# Nanobody variants against a Planctomycetia nucleotidyl transferase domain protein

A helical tryptophan flanked by aspartates marks the binding site on the target, a polymerase nucleotidyl transferase domain-containing protein from Planctomycetia. All structures and binding effects described here are computed, not measured.

Target sequence: MLPQFDENGYLPPGIHRCEVDEIVKRFGTGSPEREVETQELLDFIEWARRAGIRRLVINGSFATGKAAPNDVDIVVLPGADYPRGENACTEEESRWPFLQIVVAVDDDDLQTWALEDFGTDRTQLKKGVVEVSL

Starting nanobody sequence: QVQLQESGGGLVQAGGSLRLSCAASGSIDDRSSVGWYRQAPGKQREFVAISGRHGTLYAGSVKGRFTISRDNAKNTVYLQMNSLEPEDTAVYYCNVLYRFAQYWGQGTQVTVSA

In silico complex, binder last:
Amino acid sequence: MLPQFDENGYLPPGIHRCEVDEIVKRFGTGSPEREVETQELLDFIEWARRAGIRRLVINGSFATGKAAPNDVDIVVLPGADYPRGENACTEEESRWPFLQIVVAVDDDDLQTWALEDFGTDRTQLKKGVVEVSL
Amino acid sequence: QVQLQESGGGLVQAGGSLRLSCAASGSIDDRSSVGWYRQAPGKQREFVAISGRHGTLYAGSVKGRFTISRDNAKNTVYLQMNSLEPEDTAVYYCNVLYRFAQYWGQGTQVTVSA
């Protein structure tokens, strides 16, 4: 269960694991932007499960109390076949126009994206990110 | 869409070095992963090296001998290959992974003679 937002509209610093249903409840309503972004996010999560993605971390203003974020920032850790397997992580660039997707090369890369690149705002305040149970 | 062109291949004696370059047609997004793959005649294409923003992986057969790097100002990816062996002979391909889309170069031939 995701914690409450702080006074800046942020989750507490760290990676907060939850089920996709909780993401939809907390982030999927409140504006047309969030509704469209959540529909794309759900489609991507379904694709990621079939593609064997091991971890999926969500951040950006979508994972905050902001009413109308413009996109969803995501970092994923692919399955064990990456980078050796053909087509395991292949999809058209334009399929998810509202998702800003990063593919991490290993666990350390994902942790750094999630906690340092995604885990701070423009003013260097720390904030939490959300990991979807796959 | 990014277009990639490799260069720097050639014939080299075992123990020698080569530096491959991969020129991109435009800026490589800093969220992209860049990499090198190779394919010897009659074999499947195999992974050589890949670099993300915070991490780098090498195939076991090249670790310690090859170094991947990138120069964002020149939109160029490099593969420094040292201590070359005849089994490194292959066509080398540059790769960019952006949002699960893969972009490939046409390849450059590296031949390592005994």
């Amino acid at each position: 269960m995701l914690p409450q937002f702080d006074e800046n509209g942020y989750l507490p610093p760290g990676i907060h694991r939850c089920e996709v249903d909780e993401i939809v409840k907390r982030f999927g309503t409140g504006s047309p932007e969030r509704e469209v972004e959540t529909q794309e996010l759900l489609d991507f999560i379904e694709w990621a499960r079939r593609a064997g993605i091991r971890r999926l971390v969500i951040n950006g203003s979508f994972a905050t109390g902001k009413a109308a974020p413009n996109d969803v920032d995501i970092v994923v850790l692919p399955g064990a076949d990456y980078p050796r397997g053909e087509n395991a992580c292949t999809e058209e660039e334009s399929r998810w126009p509202f998702l800003q997707i990063v593919v991490a090369v290993d666990d350390d890369d994902l942790q750094t994206w999630a906690l340092e690149d995604f885990g701070t705002d423009r003013t260097q305040l720390k904030k939490g990110v959300v990991e979807v149970s796959l | 869409q990014v277009q990639l062109q490799e260069s720097g291949g050639g014939l080299v004696q075992a123990g020698g070095s080569l530096r491959l370059s991969c020129a991109a047609s435009g800026s490589i997004d800093d969220r992209s992963s860049v990499g090198w793959y190779r394919q010897a005649p009659g074999k499947q294409r195999e992974f050589v090296a890949i670099s993300g923003r915070h991490g780098t992986l090498y195939a076991g057969s090249v670790k310690g001998r090859f170094t991947i790097s990138r120069d964002n100002a020149k939109n160029t990816v490099y593969l420094q290959m040292n201590s070359l062996e005849p089994e490194d002979t292959a066509v080398y391909y540059c790769n960019v992974l952006y949002r699960f889309a893969q972009y490939w170069g046409q390849g450059t031939q590296v031949t390592v003679s005994a």

Numbering is sequential along each chain rather than by antibody convention. Each variant changes the nanobody and is compared with the baseline, the best design so far.

## Variant 1

Phenylalanine 100 changes to leucine in CDR3. The phenylalanine sits in a hydrophobic target pocket that includes Phe44, Trp47, Ile53, Val76 and Ile101. Predicted binding is stronger, and this variant becomes the baseline.

Leucine keeps a backbone hydrogen bond with target Glu91 and gains Trp96, although it no longer reaches several residues, including Ile53 and Val76. The smaller side chain may fit with less strain.

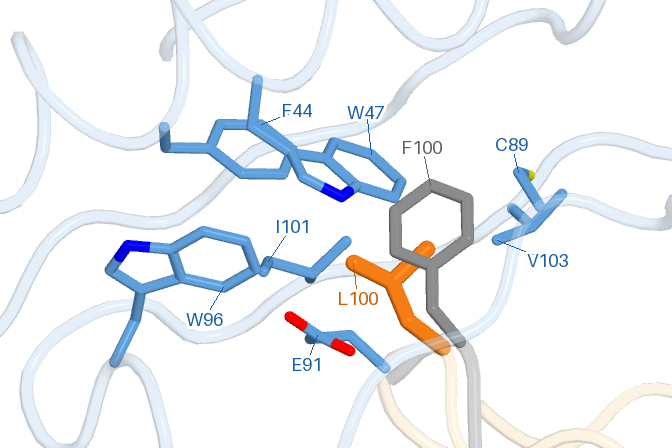
Phenylalanine 100 (old side chain, gray) to leucine (new, orange), with target Phe44, Trp47 and Trp96 in blue. Each close-up shows one of several predicted models, with close polar atoms joined by dashes; some don't hold up in repeat predictions, and the text doesn't count them.

## Variant 2

Isoleucine 50 changes to threonine in CDR2, and arginine 99 to tryptophan in CDR3. The isoleucine touches target Pro83 and Val105, while the arginine hydrogen-bonds to the target backbone at Trp96 and Leu99. Predicted affinity decreases sharply, and the baseline stands.

No reliable binding arrangement emerges. Tryptophan probably cannot reproduce arginine's hydrogen bonds, and threonine offers less nonpolar surface, but their effects are not separated.

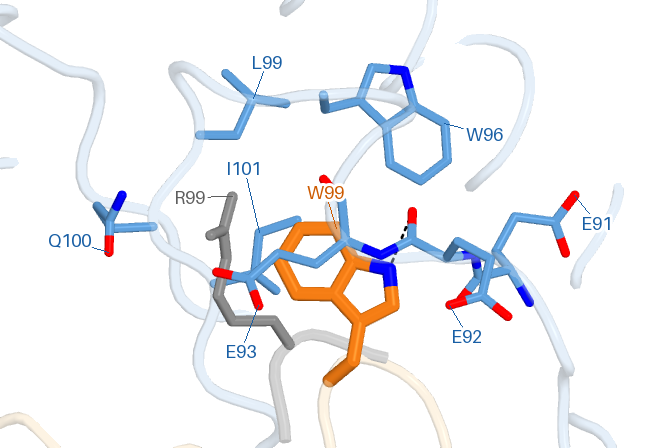
Arginine 99 to tryptophan, with target Glu93, Trp96 and Leu99.

## Variant 3

Glycine 52 changes to serine in CDR2, and tyrosine 98 to valine in CDR3. The glycine grazes target Val105 and Asp109, and the tyrosine rests against Glu93. The calculation strongly disfavors the pair, which is dropped.

Serine hydrogen-bonds to target Asp109, but valine scarcely reaches Glu93. Nanobody Leu100 also loses its backbone bond with target Glu91, suggesting a less well seated CDR3.

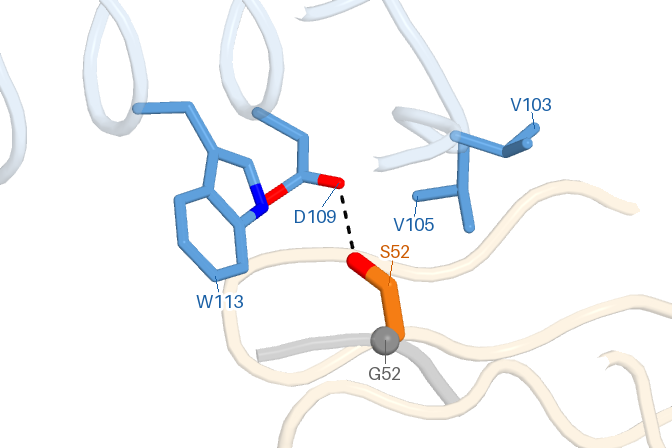
Glycine 52 to serine, with target Val105 and Asp109.

## Variant 4

Glycine 55 changes to threonine in CDR2, and leucine 100 to serine. The glycine lightly touches target Val105 and Asp109, while the leucine occupies the hydrophobic pocket. Predicted binding is weaker, so neither change is kept.

Threonine adds packing and a hydrogen bond to target Asp106. Serine retains the backbone bond with target Glu91 but vacates the pocket, a loss that probably outweighs those gains.

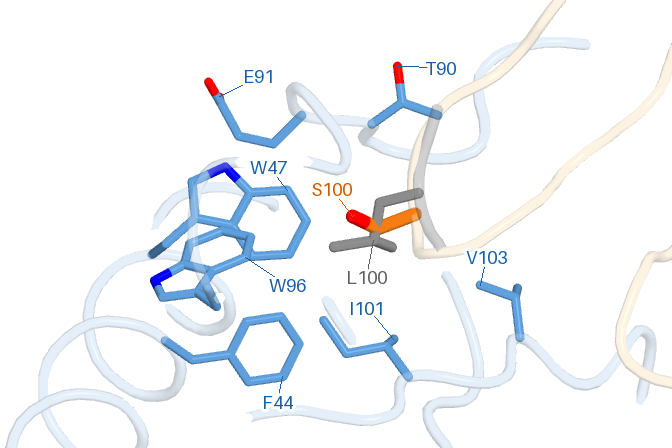
Leucine 100 to serine, with target Phe44, Trp47 and Glu91.

## Variant 5

Leucine 57 changes to isoleucine in CDR2, and leucine 100 to valine. The first leucine lies against target Pro83, the second in the pocket. A large decrease in predicted affinity leaves the baseline in place.

Isoleucine trades target Pro83 for Val105 and Asp106. Valine still meets target Phe44 and Trp47 but loses Trp96, Ile101 and the Glu91 backbone bond. Branching near the backbone may fit poorly at either position.

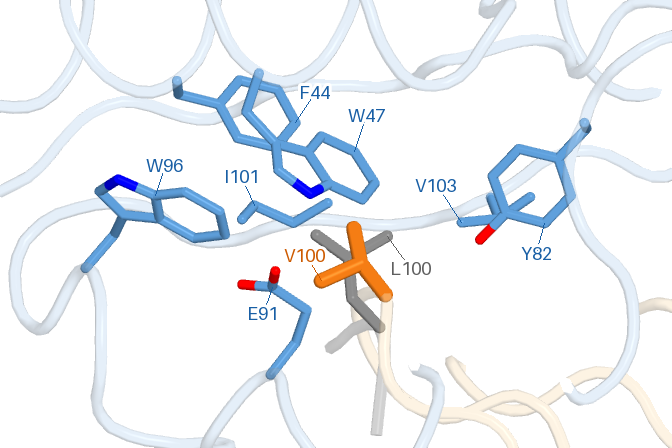
Leucine 100 to valine, with target Phe44, Trp47, Trp96 and Ile101.

## Variant 6

Arginine 53 changes to proline in CDR2. The arginine lies along target Trp113 and forms a salt bridge with Asp117. The change is disfavored by the calculation and is not retained.

Proline still contacts the tryptophan but cannot pair with the aspartate. The missing charge is the likely cost, although proline may also constrain the loop.

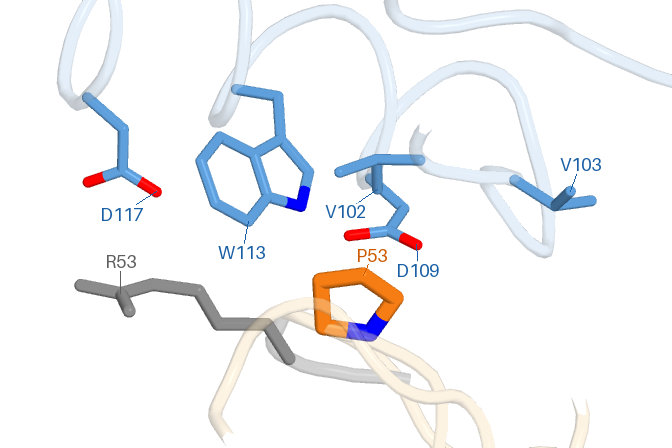
Arginine 53 to proline, with target Trp113 and Asp117.

## Variant 7

Arginine 31 changes to tryptophan in CDR1, and alanine 101 to glycine in CDR3. The arginine forms a salt bridge with target Asp73 and touches Val102 and Trp113; the alanine shares a backbone hydrogen bond with Glu91. Predicted binding is much weaker, and both changes are discarded.

Tryptophan finds no lasting partner, and glycine loses the backbone bond. Removing the salt bridge and loosening CDR3 could both contribute.

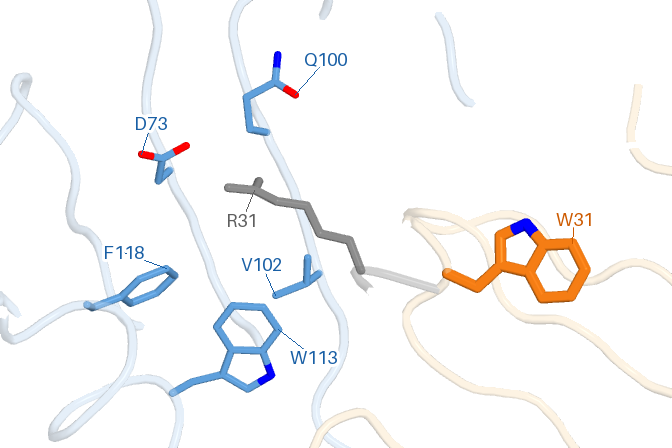
Arginine 31 to tryptophan, with target Asp73, Val102 and Trp113.

## Variant 8

Leucine 57, which rests on target Pro83, changes to phenylalanine. Predicted affinity decreases, so leucine stays.

The ring makes only glancing contact with the proline, suggesting that shape matters more here than hydrophobic bulk.

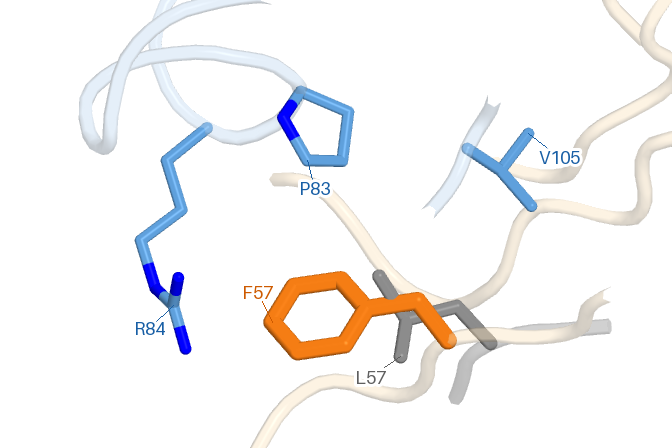
Leucine 57 to phenylalanine, with target Pro83, Arg84 and Val105.

## Variant 9

Arginine 53 changes to lysine, and glycine 55 to serine. The arginine engages target Trp113 and Asp117, whereas the glycine only brushes Val105 and Asp109. Predicted affinity increases, and both changes join Leu100 in the baseline.

Lysine preserves the packing and salt bridge. Serine adds hydrogen bonds to target Asp106 and the Asp109 backbone. These bonds plausibly explain the gain, though this variant alone cannot assign credit.

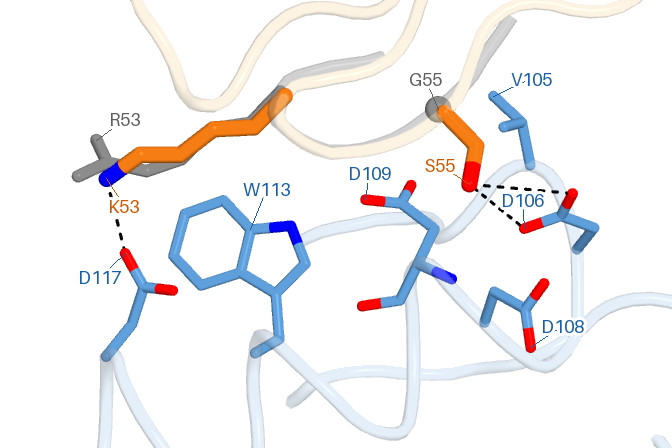
Arginine 53 to lysine and glycine 55 to serine, with target Asp106, Asp109, Trp113 and Asp117.

## Variant 10

Serine 51 changes to tyrosine in CDR2, and leucine 100 to glutamate. The serine hardly meets target Val105, while the leucine sits in the pocket. The pair is strongly disfavored by the calculation and is set aside.

Tyrosine gains no contact, and glutamate keeps only target Trp96. The nanobody shifts, breaking its Arg31 salt bridge with target Asp73. The cost of burying a charge among nonpolar residues is a likely contributor.

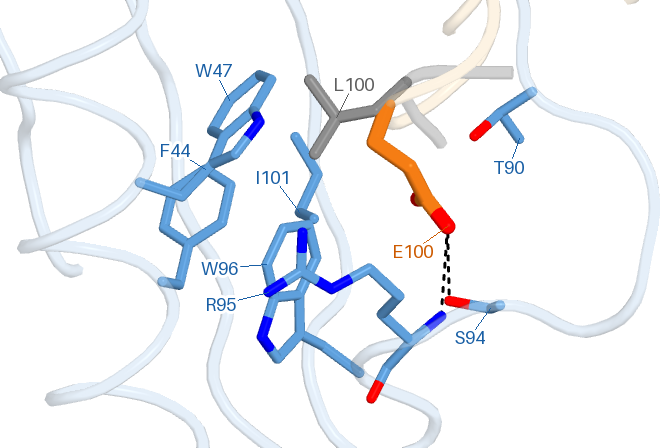
Leucine 100 to glutamate, with target Phe44, Trp47 and Trp96.

## Variant 11

Leucine 97 changes to methionine, and alanine 101 to serine, both in CDR3. The leucine contacts target Tyr82 and Val103; in this baseline the alanine only skims Glu91 and Glu93. Predicted binding is essentially unchanged, and the baseline is retained.

Methionine keeps leucine's partners, consistent with a conservative exchange. Serine hydrogen-bonds to the target Glu91 backbone and leans on Glu93. The contacts do not explain why these additions bring no gain.

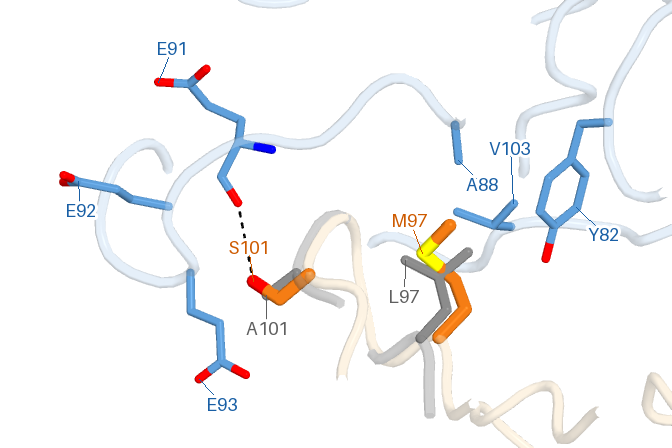
Leucine 97 to methionine and alanine 101 to serine, with target Tyr82, Glu91, Glu93 and Val103.

## Variant 12

Lysine 53 and histidine 54 each change to leucine in CDR2. The lysine pairs with target Asp117, and the histidine hydrogen-bonds to it while nestling against Asp109, Thr112 and Trp113. Predicted affinity decreases greatly, and neither change carries forward.

The model cannot place this nanobody with confidence. Nonpolar side chains probably leave the acidic target helix without suitable partners.

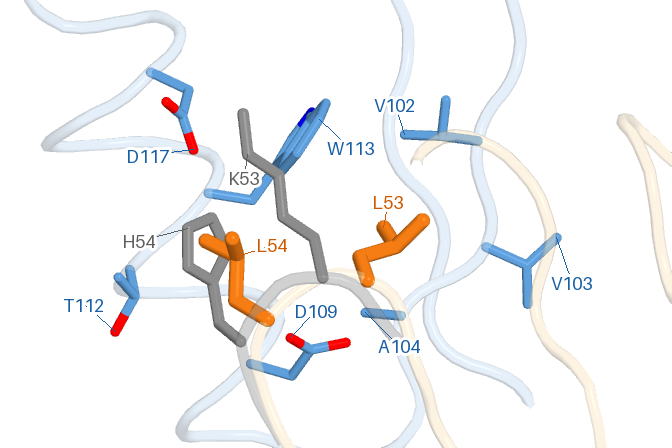
Lysine 53 and histidine 54 to leucine, with target Asp109, Trp113 and Asp117.

## Variant 13

Lysine 53, which contacts target Trp113 and Asp117, changes back to arginine. Predicted affinity is about the same, so lysine remains.

Arginine makes the same contacts, including the salt bridge. Because the two appear interchangeable, the gain in variant 9 most likely comes from nanobody Ser55.

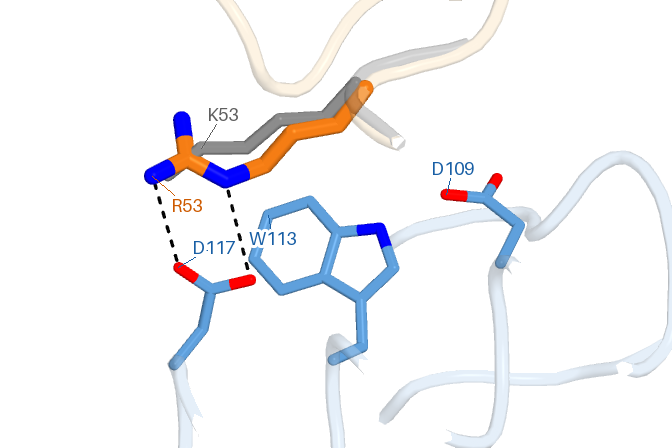
Lysine 53 to arginine, with target Trp113 and Asp117.

## Variant 14

Aspartate 30 changes to glycine in CDR1, and serine 55 to tyrosine. The aspartate has marginal contact with target Trp113, while the serine hydrogen-bonds to Asp106 and Asp109. With weaker predicted binding, the variant does not replace the baseline.

Glycine remains peripheral. Tyrosine lies against target Val105 and Asp109 without serine's hydrogen bonds, and nanobody Ser33 loses its bond to the target Val103 backbone. These losses may be responsible, though an effect of the glycine is not excluded.

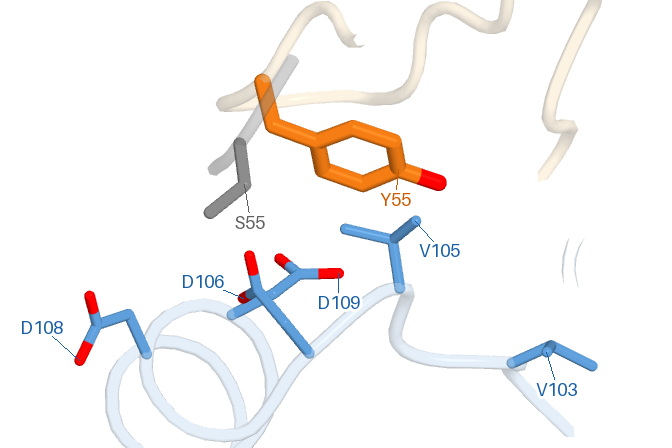
Serine 55 to tyrosine, with target Val105, Asp106 and Asp109.

## Variant 15

Isoleucine 50 changes to lysine, and tyrosine 103 to phenylalanine in CDR3. The isoleucine covers target Tyr82, Pro83 and Val105, and the nanobody tyrosine hydrogen-bonds to target Glu93. Predicted binding is far weaker, and the baseline holds.

The nanobody moves on the target. Lysine retains only Val105, and phenylalanine has no persistent contact. A charge on a nonpolar patch and a missing hydroxyl are both plausible causes.

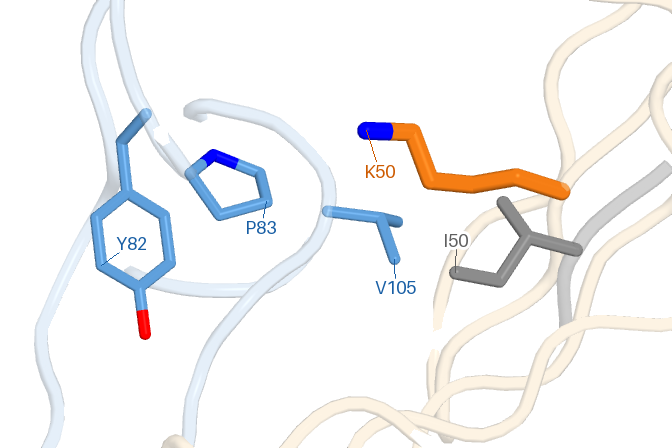
Isoleucine 50 to lysine, with target Tyr82, Pro83 and Val105.

## Final design

Variant 9 is the best overall, combining phenylalanine 100 to leucine, arginine 53 to lysine and glycine 55 to serine. Its predicted binding is much stronger than that of the starting nanobody, and its interface is modelled with confidence.

Final nanobody sequence: QVQLQESGGGLVQAGGSLRLSCAASGSIDDRSSVGWYRQAPGKQREFVAISGKHSTLYAGSVKGRFTISRDNAKNTVYLQMNSLEPEDTAVYYCNVLYRLAQYWGQGTQVTVSA

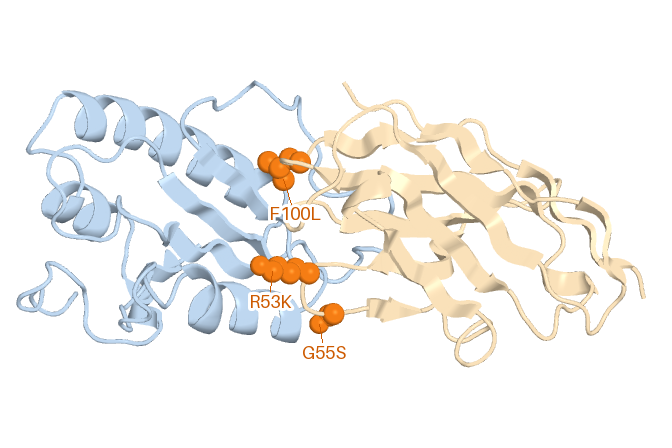
The final complex, with the target pale blue, the nanobody pale orange and the changed side chains as orange spheres.

## What the predictions favor

In CDR3, the predictions favor leucine at position 100 for the target's Phe44 and Trp47 pocket. Along the acidic target helix and adjoining loop, they favor lysine or arginine at nanobody position 53, hydrogen-bonding histidine at 54 and a small polar serine at 55.

Nonpolar nanobody residues Ile50, Leu57 and Leu97 cover the surface around target Tyr82 and Pro83, with methionine apparently tolerated at 97. Nanobody Arg31, Arg99 and Tyr103 supply polar links to target Asp73, backbone groups and Glu93, respectively.

Single changes argue against proline at 53 and phenylalanine at 57. With less certainty, because the changes come in pairs, the calculation also disfavors charge at 50 or 100, shorter side chains at 100, and large hydrophobic or aromatic replacements at 31, 53, 54, 55 or 99.